The binder, a nanobody, covers a patch of a Rhodococcus VOC family protein where helices meet loops and short stretches of strand. The surface mixes nonpolar side chains with acidic ones. All structures and binding effects described here come from computation, not measurement.

Target sequence: MKPSRVNAVVAVVDVDVDVAWYTTFFGRPADRHLPDLAEWRITGDVALQLVLDPYGAGSSMVALEVDGMVGVLADLEHHDIIPETIIDGTATITDPAGNRVRITALNP

Starting nanobody: QVQLVESGGGLVQAGGSLRLSCAASRRTSNIHERAWFRQAPGKEREFVAKILSVNGRLTYGDSVKGRFTISRDNAEYLVYLQMDSLKPEDTAVYYCAAGRNYRKDNPESNFDYWGQGTQVTVSS

Structure prediction before any mutation:
């Protein structure tokens, strides 16, 4: 098994609703936006995908390691995206479908 | 975790107007829908209107379309229900609600937080 790419798949009930939220979250529009899928490319080999899946919605978890976590959280708060919890250096944020996005410092 | 408090209920004559307010104790990122429901005596709780936090999308129950308007003031954590052209059939206890997850349908079970209600009475 030697995949060339990996995607973090996040199940949602309405792609456009979550696209609006993740556009604010990432601070940029999706790289792809289709009726049943949206995508932000993180690296050449890694992307975050929103997939229309009402049965799986709310069950996805994605962990992001970021540089400058204090500044990242401050920017998110400015746009009314506030962590539900911050525990042991991990900020957890919930998207409109109920999925969890965890943010930690890349270099604590 | 969030507390909701309704205000603005009262007695009004048919054809009149009333504006309800719903204050949230704090803003949280895990609230994605704000809504109004109502319950008349002897009836089940009925969906009235909702507003989606991320883009302001509005949804109305069929019995209130064109007469009621939901709106918000995000800076003050407030949601409003403007009720115009009121009828005696609009008499009910009105509840505000908040949901942690967006859903397309609107049963009361989709909403996680509820206020205690405010009475609206429309006289003939």
């Amino acid at each position: 098994m030697k995949p060339s790419r990996v995607n973090a798949v996040v199940a949602v009930v309405d792609v456009d609703v979550d696209v609006a939220w993740y556009t604010t979250f990432f601070g940029r529009p999706a790289d792809r936006h289709l009726p049943d899928l949206a995508e932000w490319r993180i690296t050449g080999d890694v992307a975050l995908q929103l997939v229309l899946d009402p049965y799986g919605a709310g069950s996805s978890m994605v962990a992001l390691e970021v540089d400058g976590m204090v500044g990242v959280l401050a920017d998110l708060e400015h746009h009314d995206i506030i962590p539900e919890t911050i525990i042991d250096g991990t900020a957890t944020i919930t998207d409109p479908a109920g999925n969890r996005v965890r943010i930690t410092a890349l270099n604590p | 975790q969030v507390q909701l408090v309704e205000s603005g209920g009262g007695l009004v004559q048919a054809g009149g107007s009333l504006r309800l307010s719903c204050a949230a104790s704090r803003r949280t990122s895990n609230i994605h829908e704000r809504a109004w429901f109502r319950q008349a005596p002897g009836k089940e709780r009925e969906f009235v209107a909702k507003i989606l936090s991320v883009n302001g999308r509005l949804t109305y129950g069929d019995s209130v379309k064109g007469r009621f308007t939901i709106s918000r003031d995000n800076a003050e954590y407030l949601v409003y229900l403007q009720m115009d052209s009121l009828k005696p059939e609009d008499t009910a206890v009105y509840y505000c609600a908040a949901g942690r997850n967006y859903r397309k349908d609107n049963p009361e079970s989709n909403f996680d937080y509820w206020g205690q209600g405010t009475q609206v009475t429309v006289s003939s």

Numbering runs sequentially along each chain, with no antibody scheme. Every substitution is in the binder, and each mutant is made from and compared with the working design, the best one so far.

## Mutant 1: position 32

Q: Does His32Leu tend to improve or spoil binding to the target?

A: It is predicted to spoil it. The binder's His32, in CDR1, rests against target Trp21, Asp95 and Pro96 and hydrogen bonds to the backbone of Thr94 and Asp95. With leucine, the complex cannot be modelled reliably. Leucine offers neither a flat ring nor polar atoms, and either could matter. The starting sequence remains the working design.

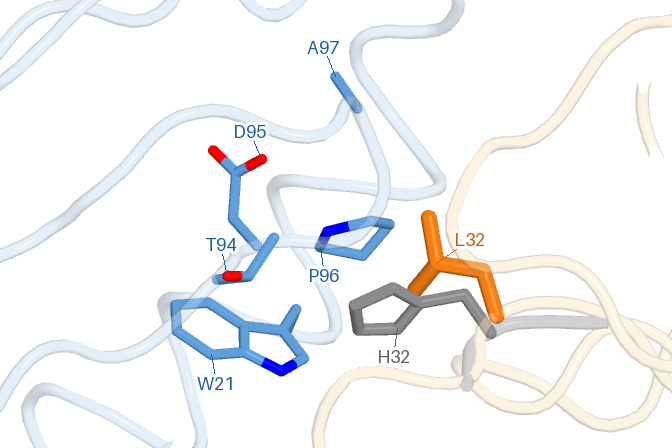
His32Leu overlaid on the earlier pose near target Trp21, Asp95 and Pro96, with the old side chain gray, the new one orange and target residues blue. Only one of the repeated predictions is pictured each time, with dashes for its possible hydrogen bonds; the text follows the consensus of the predictions, so the two can differ.

## Mutant 2: positions 27 and 32

Q: Does Arg27Glu + His32Ile damage the interface?

A: Yes, predicted binding suffers, and the binder's placement becomes uncertain. Arg27, in CDR1, forms a salt bridge with target Asp80, which glutamate would be expected to repel. Isoleucine removes the histidine ring. Either could be responsible, and both are dropped.

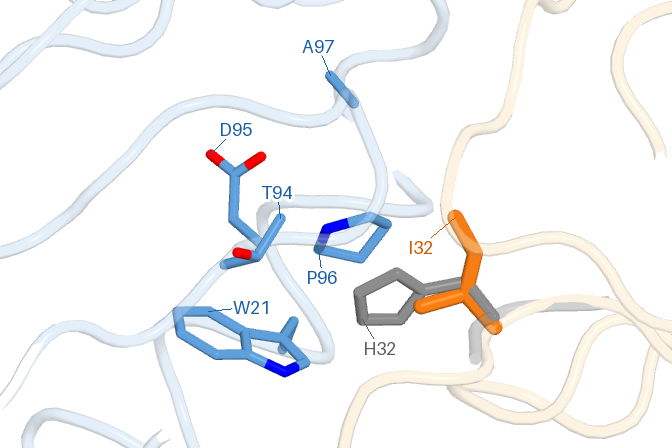
His32Ile overlaid on the earlier pose near target Trp21, Thr94, Asp95 and Pro96.

## Mutant 3: position 52

Q: Quick check on Leu52Ile: gain, loss, or wash?

A: A predicted wash. Both isomers give this CDR2 position a nonpolar contact with Val17 on a target helix, so the branching seems unimportant. The binder's His32 loses its hydrogen bond to target Thr94 with no evident cost. Leucine stays.

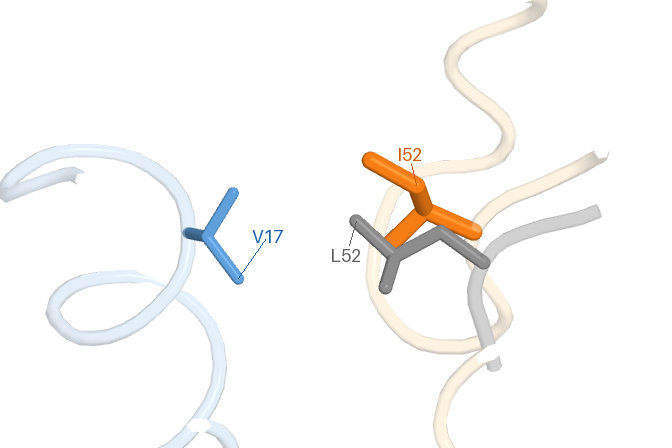
Leu52Ile beside target Val17.

## Mutant 4: positions 29 and 32

Q: Would Ser29Met + His32Phe be a gain or a loss for binding?

A: A predicted loss, with no dependable model of the complex. Ser29, in CDR1, hydrogen bonds to the backbone of target Ile82, which methionine's side chain cannot replicate. Phenylalanine keeps a ring at 32 but lacks histidine's nitrogens. The two effects cannot be separated, and neither substitution is kept.

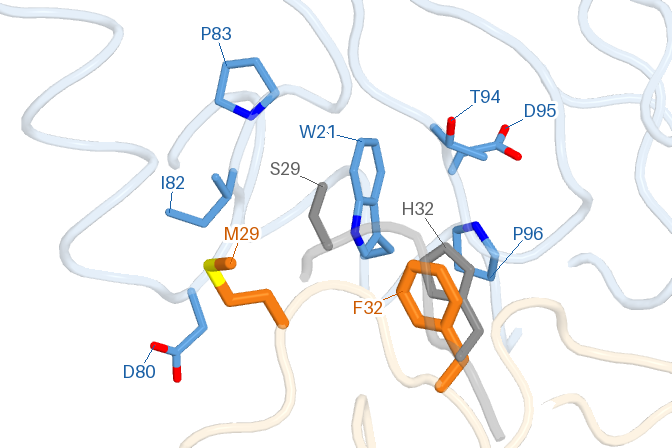
Ser29Met + His32Phe near target Trp21, Ile82, Asp95 and Pro96.

## Mutant 5: positions 54 and 101

Q: Does Val54Ile + Asn101Val improve complementarity at the interface?

A: No, predicted binding is about unchanged. Isoleucine at 54, in CDR2, meets target Ala20 and Trp21 just as valine does. In CDR3, Asn101 only grazes target Pro96, Ala97 and Gly98, whereas valine settles against the latter two. That closer fit brings the pair no net benefit, and the working design stands.

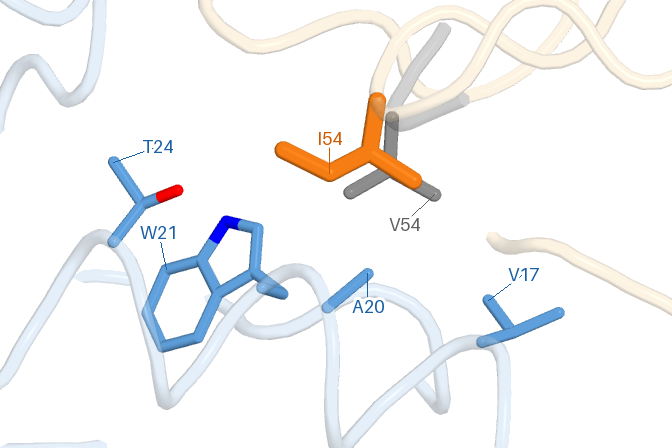
Val54Ile beside target Val17, Ala20, Trp21 and Thr24.

## Mutant 6: position 101

Q: Does Asn101Met tend to improve or spoil binding?

A: It is predicted to improve it. Methionine turns asparagine's glancing contact into packing against target Ala97 and Gly98, although the binder's His32 loses its bond to target Thr94. A long, flexible nonpolar chain may suit these small residues. Valine reaches the same partners in mutant 5, however, so contacts alone do not explain the gain. Met101 joins the working design.

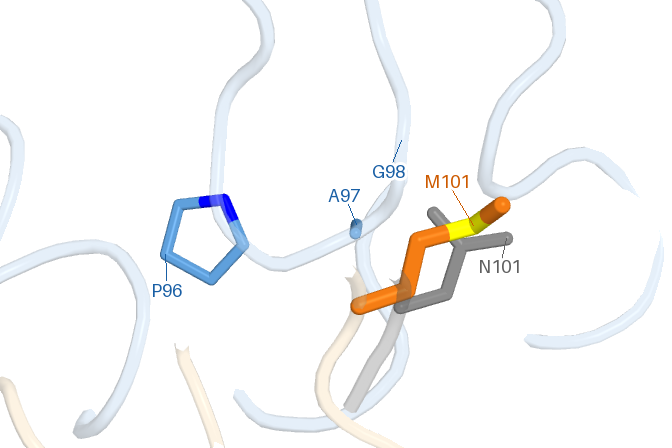
Asn101Met beside target Pro96, Ala97 and Gly98.

## Mutant 7: position 32

Q: Does His32Gly damage the interface?

A: Yes, predicted binding suffers badly, and no trustworthy pose emerges. Glycine removes the whole side chain that lies against target Trp21, Asp95 and Pro96, probably leaving a gap. Since leucine also falls short, histidine seems to supply shape or polarity as well as bulk. His32 stays.

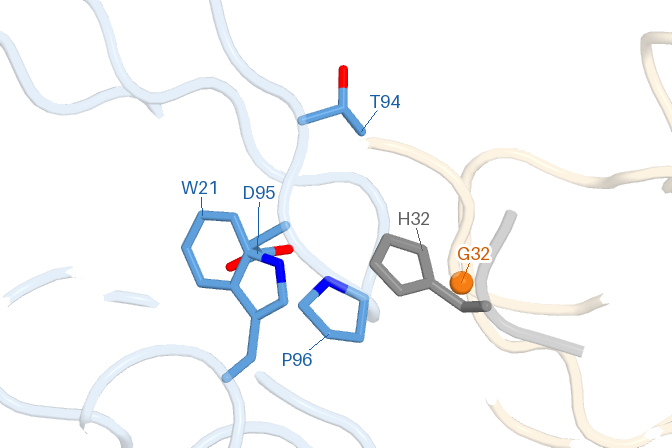
His32Gly near target Trp21, Thr94, Asp95 and Pro96.

## Mutant 8: position 52

Q: Quick check on Leu52Trp: gain, loss, or wash?

A: A large predicted loss. Leucine fits against target Val17, but with tryptophan the binding mode is unresolved. The rigid double ring is probably too big for the space beside the helix, and it is not kept.

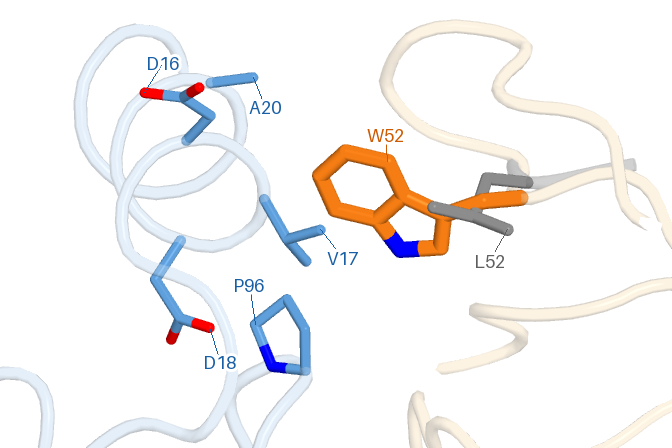
Leu52Trp near target Asp16, Val17, Asp18, Ala20 and Pro96.

## Mutant 9: position 102

Q: Would Tyr102Glu be a gain or a loss?

A: A large predicted loss, leaving the pose in doubt. Tyr102, in CDR3, lies across target Val13, Asp14, Val17 and Pro96, and its backbone hydrogen bonds to that of Pro96. Glutamate removes the broad ring and would bring negative charge to a largely nonpolar spot beside Asp14. Tyrosine stays.

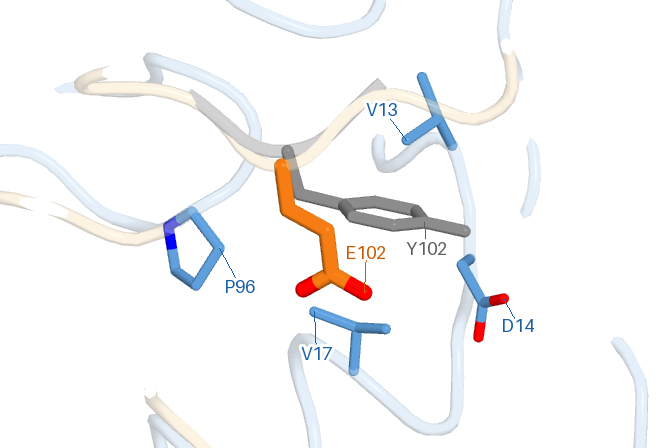
Tyr102Glu overlaid on the earlier pose near target Val13, Asp14, Val17 and Pro96.

## Mutant 10: position 52

Q: Does Leu52Phe improve complementarity?

A: No, predicted binding worsens, and the model no longer places the binder with confidence. Isoleucine is tolerated, phenylalanine is worse and tryptophan far worse, suggesting that the space next to target Val17 suits a medium aliphatic side chain. Leu52 remains.

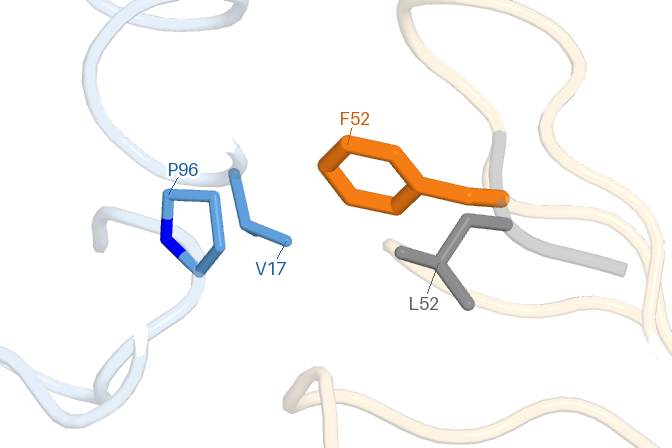
Leu52Phe near target Val17 and Pro96.

## Mutant 11: position 27

Q: Does Arg27Asn tend to improve or spoil binding?

A: It seems to do neither in the prediction. The salt bridge to target Asp80 disappears, and asparagine finds no lasting partner. The bridge appears dispensable, perhaps because water competes for both charges. The working design keeps Arg27.

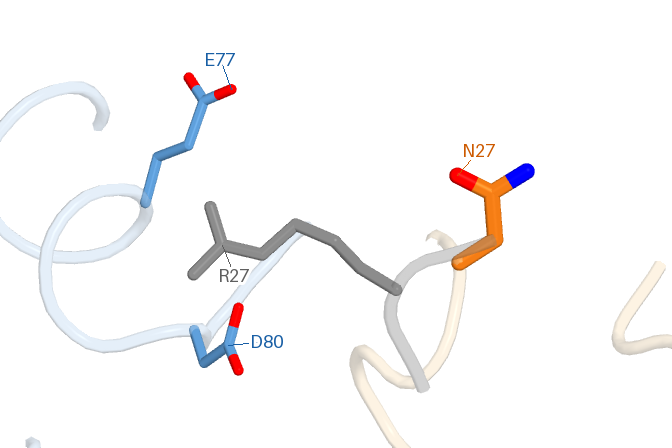
Arg27Asn near target Glu77 and Asp80.

## Mutant 12: positions 100 and 103

Q: Does Arg100Asn + Arg103Asp damage the interface?

A: Yes, predicted binding suffers severely, and the docking becomes unreliable. In CDR3, Arg100 forms a salt bridge with target Glu84, and Arg103 hydrogen bonds to the backbone of target Ala97. Removing both positive charges and adding a negative one plausibly clashes with this acidic surface, though each substitution's share is unknown. Both arginines stay.

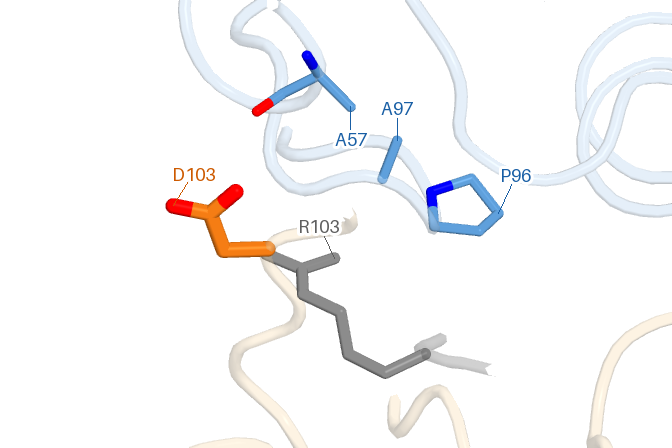
Arg103Asp overlaid on the earlier pose near target Ala57, Pro96 and Ala97.

## Mutant 13: positions 29 and 55

Q: Quick check on Ser29Gly + Asn55Gly: gain, loss, or wash?

A: A large predicted gain. In the working design, Ser29 rests against target Ile82 and Asn55, in CDR2, has no steady partner. Gly29 only brushes target Ile82, Pro83 and Glu84, and Gly55 skims Ala20, so direct contacts hardly explain the result.

Elsewhere, the binder's Arg27 now leans on target Ile82, and His32 regains backbone hydrogen bonds to target Thr94 and Asp95. Binder Val54 loses target Ala20, and binder Arg103 loses its bond to target Ala97. Glycine's small size and backbone freedom may let the loops seat better. Neither substitution can be credited alone, and both enter the working design.

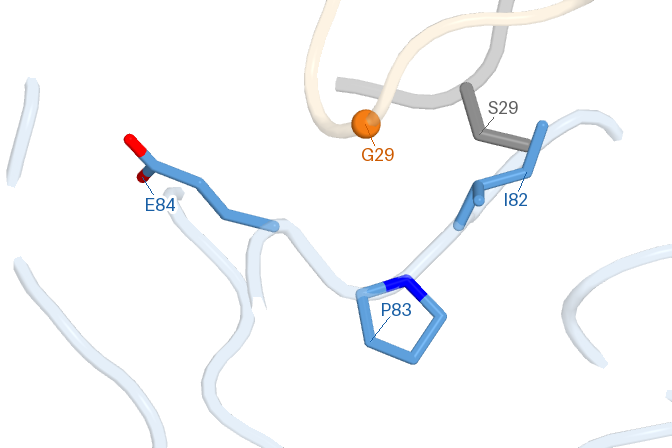
Ser29Gly near target Ile82, Pro83 and Glu84, with the old binder overlaid on the new pose.

## Mutant 14: position 54

Q: Would Val54Tyr be a gain or a loss?

A: A predicted gain. Valine now touches target Trp21 and Thr24. Tyrosine keeps those, adds Ala20 and Ile81, and hydrogen bonds to the backbone of His79 and Asp80. Its ring and hydroxyl seem well matched to a nonpolar patch with backbone groups at the far end. This apparently outweighs losing the bond from binder His32 to target Asp95 and a salt bridge from binder Arg72 to target Asp80. Tyr54 is carried forward.

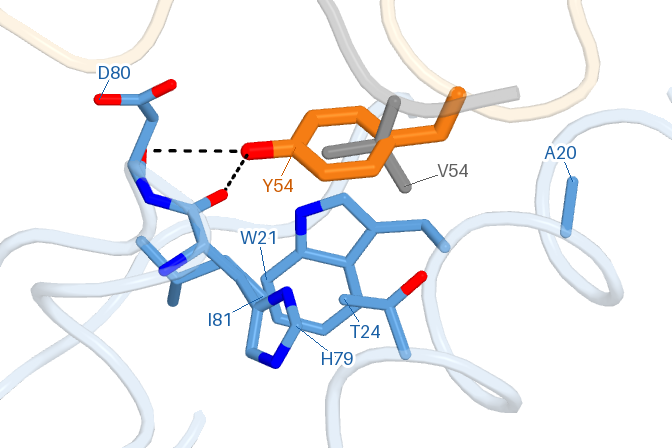
Val54Tyr among target Ala20, Trp21, Thr24, His79, Asp80 and Ile81.

## Mutant 15: position 102

Q: Does Tyr102Leu improve complementarity?

A: No, predicted binding worsens sharply, with no convincing bound arrangement. Leucine is nonpolar and uncharged, yet it too fares badly. The stretch from target Val13 to Pro96 probably needs the breadth of tyrosine's ring, so Tyr102 stays.

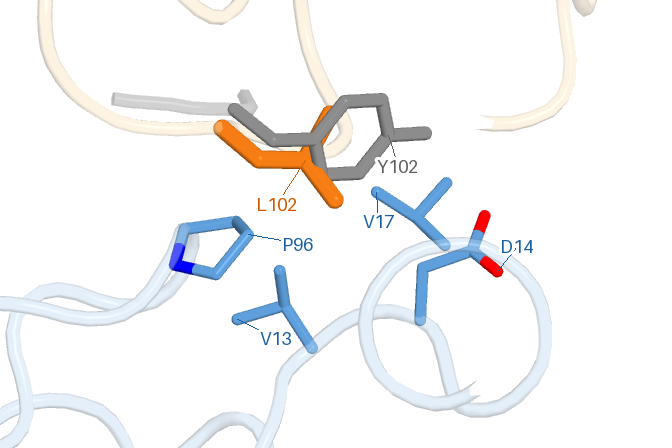
Tyr102Leu near target Val13, Asp14, Val17 and Pro96.

## Mutant 16: position 58

Q: Does Leu58Ile tend to improve or spoil binding?

A: It is predicted to do neither. This CDR2 position makes no persistent contact with the target as either isomer, which fits the lack of effect. The working design is unchanged.

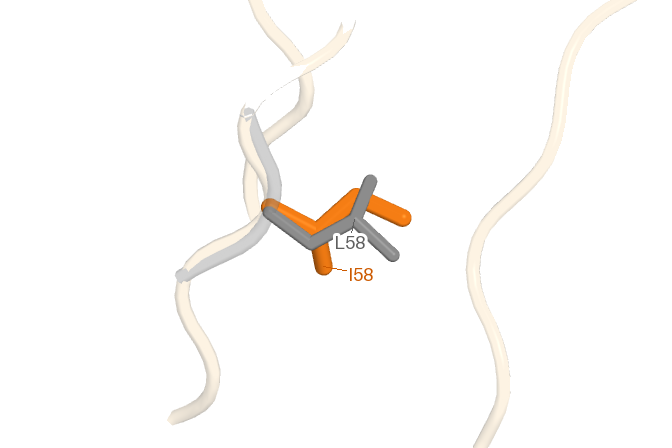
Leu58Ile, with no target residue close enough to be drawn.

## Mutant 17: position 102

Q: Does Tyr102Asn damage the interface?

A: Yes, predicted binding suffers greatly. Asparagine retains contact with target Val17 and Pro96, including the backbone hydrogen bond, but loses Val13 and Asp14. The binder's Tyr54 also lets go of target His79, Asp80 and Ile81, although His32 recovers its bond to target Asp95. Tyrosine at 102 may therefore help position the whole binder, and it is retained.

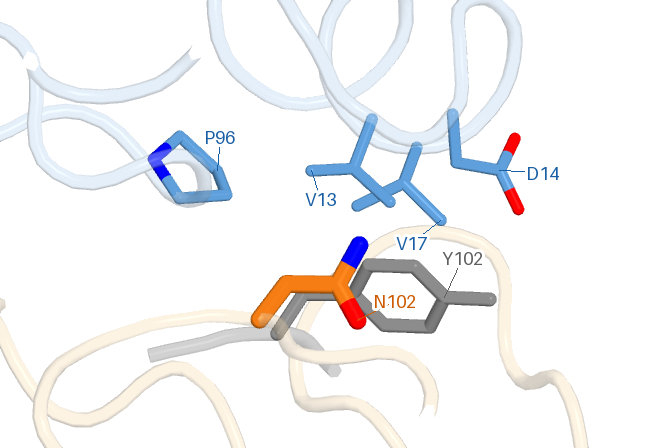
Tyr102Asn near target Val13, Asp14, Val17 and Pro96.

## What the target wants

The best design is mutant 14, carrying Ser29Gly + Val54Tyr + Asn55Gly + Asn101Met. It has a confidently modelled interface and is predicted to bind far better than the starting nanobody.

Final sequence: QVQLVESGGGLVQAGGSLRLSCAASRRTGNIHERAWFRQAPGKEREFVAKILSYGGRLTYGDSVKGRFTISRDNAEYLVYLQMDSLKPEDTAVYYCAAGRMYRKDNPESNFDYWGQGTQVTVSS

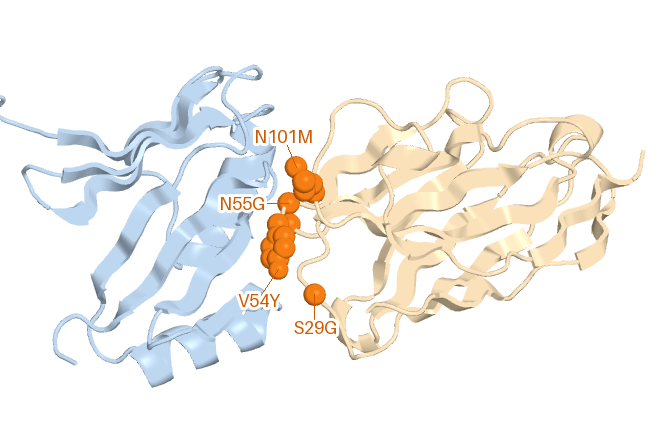
The final complex, with the target pale blue, the binder pale orange and side chains that differ from the start as orange spheres.

The predictions favor three binder rings on the target's nonpolar surface: His32 against Trp21, Asp95 and Pro96, Tyr102 across Val13, Asp14, Val17 and Pro96, and Tyr54 reaching from the Trp21 helix to the backbone of His79 and Asp80. They also favor leucine or isoleucine at 52 against target Val17, methionine at 101 against target Gly98, and glycines at 29 and 55, tested only together.

Polar contacts complete the modelled interface. Binder Arg57 and Arg100 pair with target Asp14 and Glu84, binder Asn30 bonds to the backbone of target Ile82, and framework Tyr77 bonds to target Asp80. None of these is tested singly, while positions 27 and 58 each tolerate a substitution.

The predictions argue against replacing His32 or Tyr102, putting an aromatic ring at 52, or trading the arginines at 100 and 103 together for neutral and acidic residues.